Engineer: The target is alpha-lytic protease from Lysobacter enzymogenes: ANIVGGIEYSINNASLCSVGFSVTRGATKGFVTAGHCGTVNATARIGGAVVGTFAARVFPGNDRAWVSLTSAQTLLPRVANGSSFVTVRGSTEAAVGAAVCRSGRTTGYQCGTITAKNVTANYAEGAVRGLTQGNACMGRGDSGGSWITSAGQAQGVMSGGNVQSNGNNCGIPASQRSSLFERLQPILSQYGLSLVTG

The starting design is a 91-residue minibinder: DDNVVFSFGRYNPDGSYSEVEFYRDEDDDDDDEDTLYARIPANVAGDFDLDDDVSLQDDGSFRRRLRSQRRIDDFKRELERNGFSRILEPV

Where do they meet?

Analyst: Binder residues 88 to 91 lie along the target's S159–G161 strand, ending beside its catalytic H36 and S143. Other binder segments meet the target between N162 and Q176. All structures and binding outcomes here are computational estimates, and none has been measured.

Engineer: What does Q69→R + R86→L + L88→E do? On the target, Q69 grazes S175, R86 rests on S178, and L88 sits among A121, Y123, G161, N162 and L180.

Analyst: It is predicted to weaken binding, so the start remains the working design. L86 gains backbone hydrogen bonds to target T120 and N122, while E88 bonds to S178 but leaves A121 and Y123. Charge may suit this partly hydrophobic patch poorly, though the mutations are not separated.

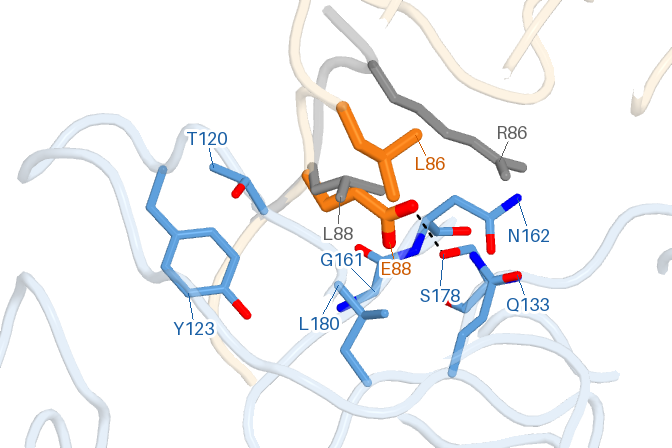
L88→E and R86→L near target T120, Y123 and S178, with old side chains gray, new ones orange and target residues blue. Dashes in these pictures mark polar contacts in a single prediction; the text follows the consensus of the predictions, so the two can differ.

Engineer: And A45→L + E89→Y + P90→K? A45 has no stable contact, E89 forms a salt bridge with target R140, and P90 lies against target H36 and Y123.

Analyst: The calculation slightly disfavors it. K90 gains a salt bridge with target E125, but the R140 bridge and some contacts with target Q176 disappear. Which mutation is responsible is unclear.

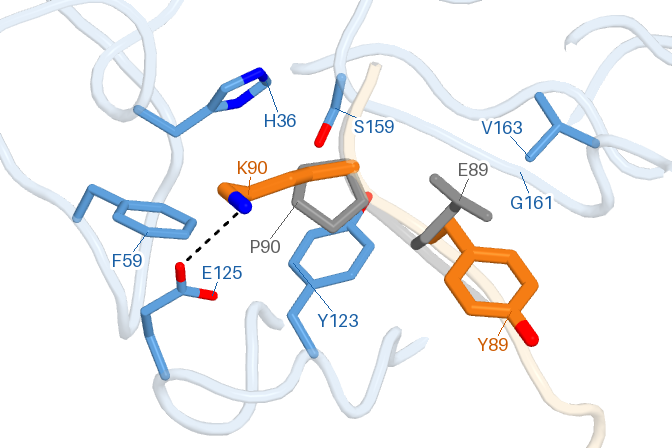
P90→K and E89→Y near target H36, E125 and V163.

Engineer: What about E89→Y alone? Besides R140, the glutamate meets target G161 and V163.

Analyst: Predicted affinity is about the same, so it is not kept. Tyrosine preserves the backbone bond to G161 and the packing against V163, suggesting that the salt bridge is dispensable.

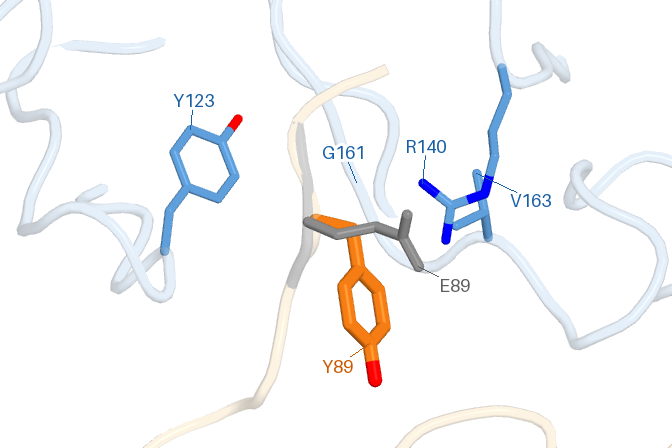
E89→Y beside target R140, G161 and V163.

Engineer: How does D34→H + L88→D + V91→W fare? D34 brushes target S175, L88 occupies its patch, and V91 nestles among target M138, G139, R140, S143, M158 and G160.

Analyst: It is expected to reduce affinity greatly, and no reliable pose emerges. Tryptophan may overfill the valine's pocket, and aspartate may be unwelcome at 88, but both are inferences.

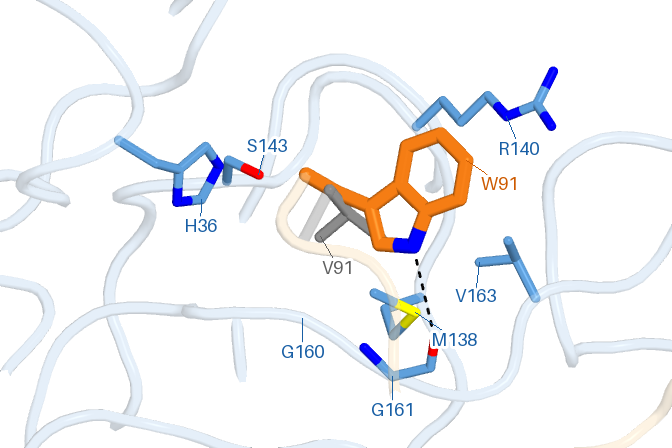
V91→W with target M138, R140 and S143.

Engineer: Suppose only L88→S, where leucine covers target A121, Y123 and L180.

Analyst: That is computed to be neutral, and leucine stays. Serine keeps Y123 and G161 and adds backbone pairing with target N122, which may offset the lost packing.

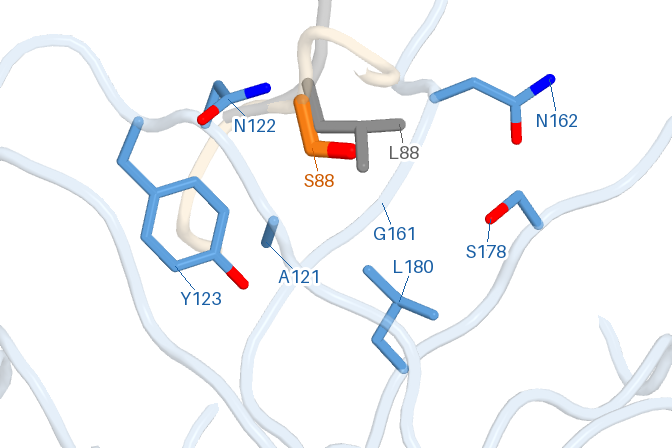
L88→S near target N122, Y123 and G161.

Engineer: What of R24→F + S55→V + E89→Y? R24 hydrogen-bonds to target Q176, S55 has no lasting contact, and E89 pairs with target R140.

Analyst: This is predicted to strengthen binding and becomes the working design. F24 rests on target P173, binder Q69 bonds to Q176, and V55 stays off the interface. Since Y89 alone is neutral, the ring against proline is a plausible contributor, though not an isolated one.

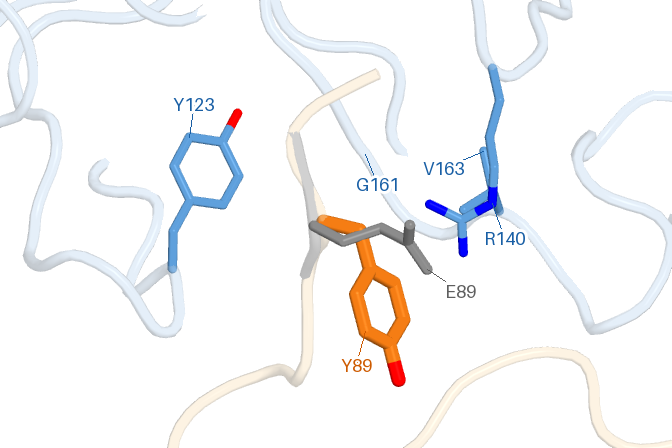
E89→Y with target Y123, R140 and V163.

Engineer: And E26→P + K76→R + S85→V + L88→F? E26 lacks a steady partner, K76 and S85 skim target Q176 and N122 respectively, and L88 contacts target A121, Y123, G161 and N162.

Analyst: The calculation favors it, and all four carry forward. F88 additionally reaches target S178 and L180, while V85 leans on N122. Fuller hydrophobic coverage may explain the combined gain.

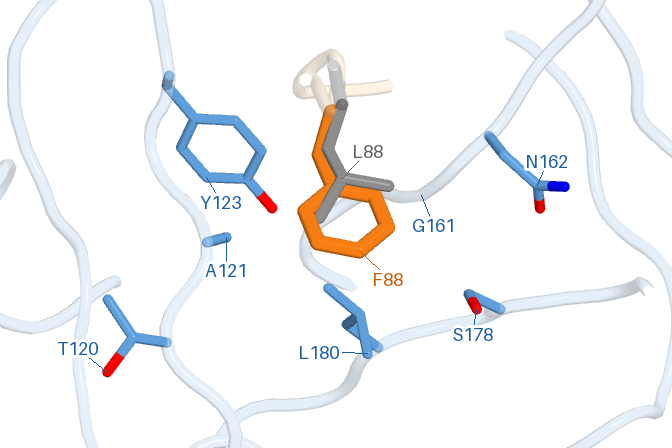
L88→F among target A121, Y123, S178 and L180.

Engineer: Consider D2→Q + F24→Y + F88→W. D2 lightly touches target Q164 and S165, F24 sits on target P173, and F88 spans its patch.

Analyst: That combination is computed to be unfavorable. W88 retains the patch, but Y24 shifts from P173 to target Q176, and binder Q69 loses its bond there. The cost could lie in that rearrangement as much as in the larger ring.

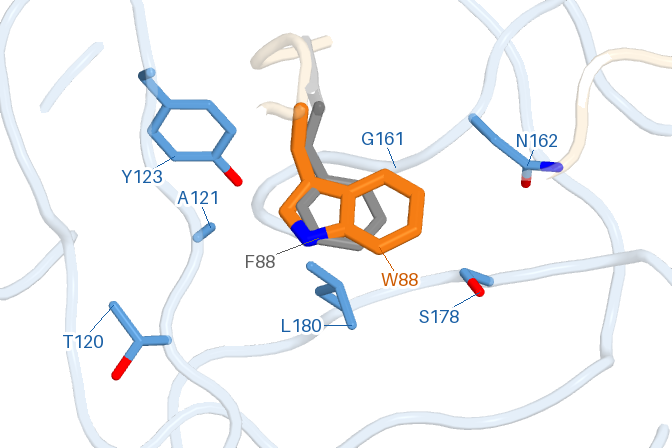
F88→W among target A121, Y123 and L180.

Engineer: What happens with P90→V, against target H36 and Y123?

Analyst: Predicted binding hardly moves, so proline remains. Valine keeps both contacts and adds target F59 and a backbone bond to R140, apparently to no net benefit.

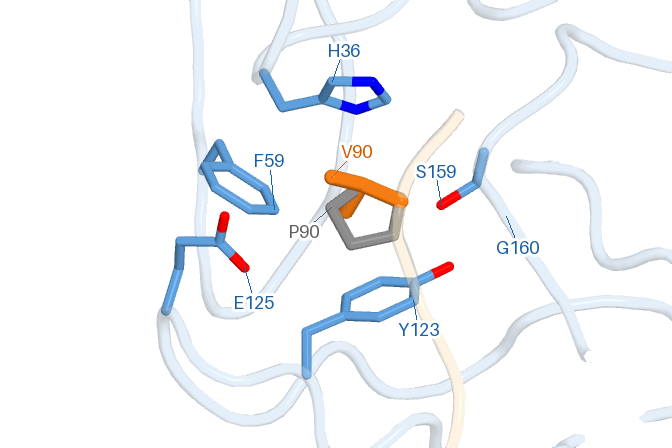
P90→V near target H36, F59 and Y123.

Engineer: And R86→Q? The arginine hydrogen-bonds to target S178.

Analyst: It is expected to enhance affinity and joins the working design. Glutamine only grazes target N162 and S178, so the contacts do not explain the gain.

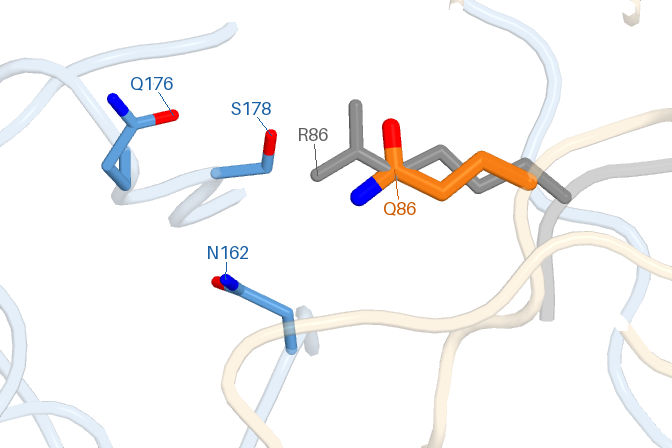
R86→Q near target N162, Q176 and S178.

Engineer: How about D1→E + V4→Q + V5→Q + F6→Q? The backbones of D1, V4 and V5 bond to target S165, Q164 and N162 respectively. V5 also touches target I172, and F6 touches Q176.

Analyst: Binding is predicted to weaken sharply, with no dependable pose. Replacing three hydrophobic side chains with glutamine may disrupt interface packing or the binder's first strand.

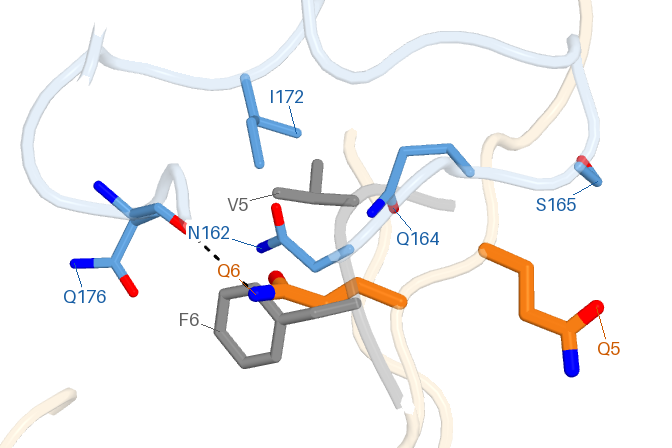
V5→Q and F6→Q near target N162, I172 and Q176, with the old binder overlaid on the new pose.

Engineer: What does P90→N do? Proline now has a backbone bond to target R140, besides touching H36 and Y123.

Analyst: The calculation is indifferent, and the working design stands. Asparagine keeps those contacts and bonds to target E125, perhaps only replacing bonds to water.

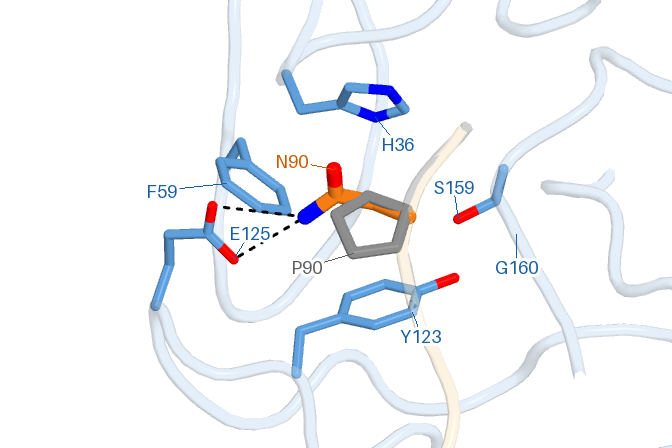
P90→N near target H36, Y123 and E125.

Engineer: And P90→K, from those same contacts?

Analyst: Expected affinity is essentially unchanged, so it is not adopted. Lysine adds target F59 and a salt bridge with E125, but exposed charge pairs often yield little, which may apply here.

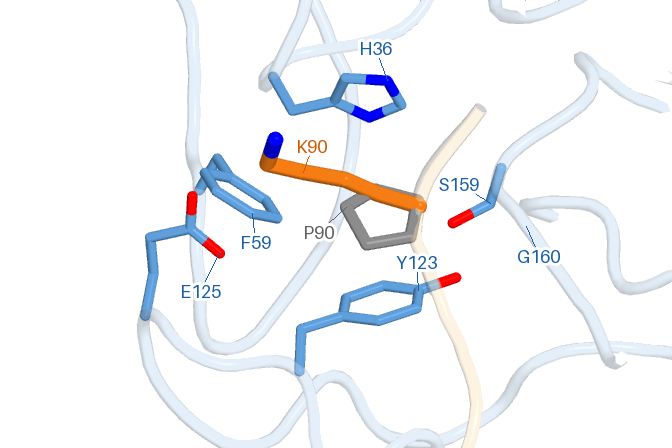
P90→K near target F59, Y123 and E125.

Engineer: Take F24→D + D29→P + D51→T + Q69→L. F24 contacts target P173, Q69 bonds to target Q176, and neither aspartate has a stable target partner.

Analyst: This design is disfavored by the calculation. D24 loses steady contact, and L69 merely brushes target S175. Giving up both P173 and Q176 is a likely cause, although effects on the fold are possible.

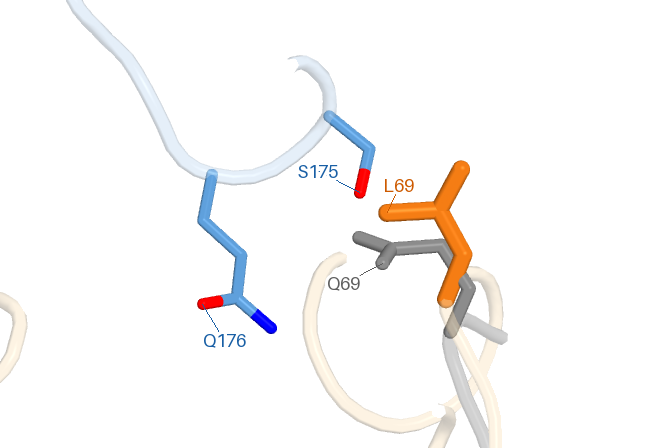
Q69→L beside target S175 and Q176.

Engineer: What about D1→S + F6→N + Y89→S? On the target, D1 bonds to S165, F6 meets Q176, and Y89 meets G161 and V163.

Analyst: It is computed to be strongly unfavorable. S89 keeps the backbone bond but loses V163, N6 bonds to target N162 instead of covering Q176, and S1 disengages. Lost packing at 6 and 89 may be responsible.

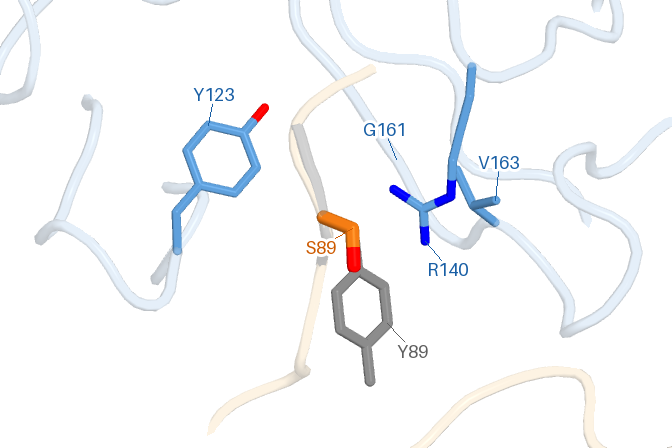
Y89→S beside target G161 and V163.

Engineer: And V4→T + F24→L + G46→D + F88→H? V4's backbone bonds to target Q164, F24 meets target P173, G46 has no regular contact, and F88 covers its patch.

Analyst: No appreciable change in affinity is predicted, and none is kept. T4 and L24 preserve their contacts, while H88 trades target S178 and L180 for hydrogen bonds with N122. As with serine, bonding may compensate for packing.

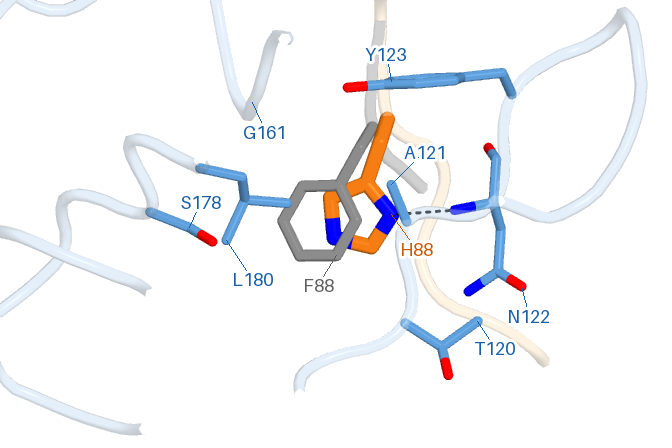
F88→H among target A121, N122 and Y123.

Engineer: How does V5→Y + P90→K + V91→H fare? V5 contacts target N162 and I172, P90 lies against target H36 and Y123, and V91 fills the pocket by target M138.

Analyst: Affinity is expected to be greatly reduced, and the pose is too uncertain to interpret. K90 alone is neutral, so suspicion falls on the bulkier residues at 5 and 91.

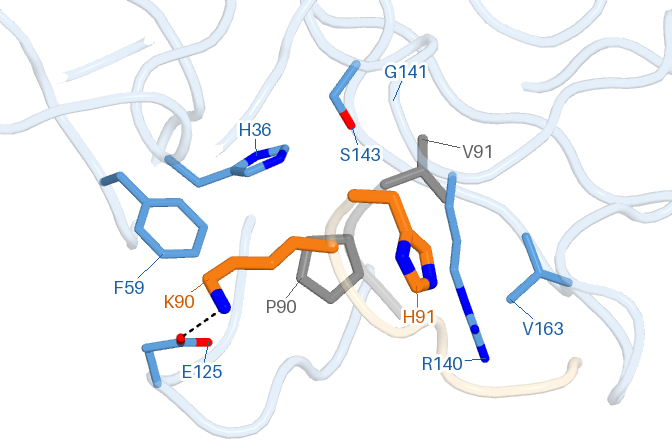
V91→H and P90→K near target H36, E125, R140 and S143.

Engineer: What of D2→F? The aspartate hydrogen-bonds to target S165 and, through the backbone, to Q164.

Analyst: It is computed to make little difference, so aspartate stays. Phenylalanine holds no steady contact, suggesting that those bonds contribute little.

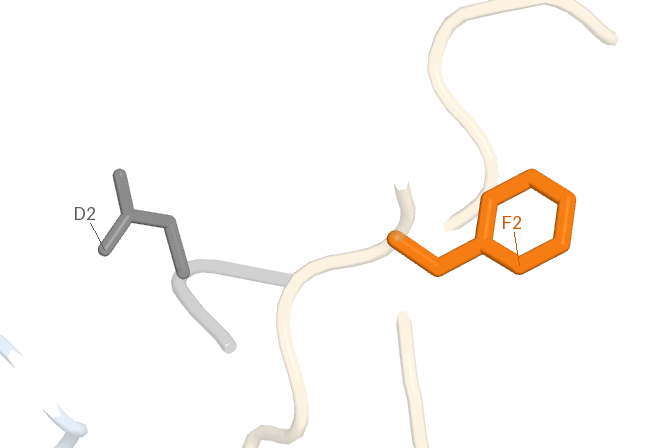
D2→F with the old binder overlaid on the new pose and no target residue close enough to draw.

Engineer: Which design comes out best?

Analyst: The one carrying R24→F + E26→P + S55→V + K76→R + S85→V + R86→Q + L88→F + E89→Y. The calculation favors it far above the start, with moderate confidence in its interface. Its sequence is: DDNVVFSFGRYNPDGSYSEVEFYFDPDDDDDDEDTLYARIPANVAGDFDLDDDVVLQDDGSFRRRLRSQRRIDDFRRELERNGFVQIFYPV

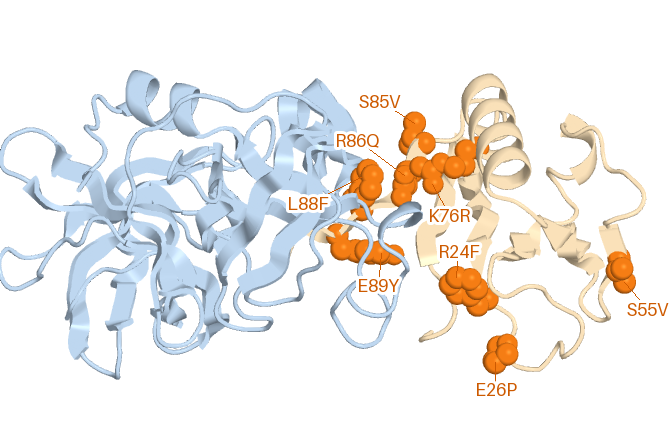
The final complex, with the target pale blue, the binder pale orange and side chains that differ from the start as orange spheres.

Engineer: So what does this target want from a binder?

Analyst: The predictions favor a terminal strand held by backbone hydrogen bonds, with a small valine at binder position 91 in the pocket by target M138. Position 90 accepts proline, valine, asparagine or lysine. Position 89 takes tyrosine or glutamate, both reaching target V163. Phenylalanine at 88 covers the patch around target Y123, though neutral residues that bond to N122 appear tolerated, and glutamine is preferred over arginine at 86.

Elsewhere, the favored designs keep hydrophobic residues at binder positions 5 and 6, a nonpolar side chain at 24 against target P173, and glutamine at 69 for target Q176. The predictions argue against large rings at 91, acids at 88 or 24, and polar replacements in the first strand, although each warning rests on combined mutations.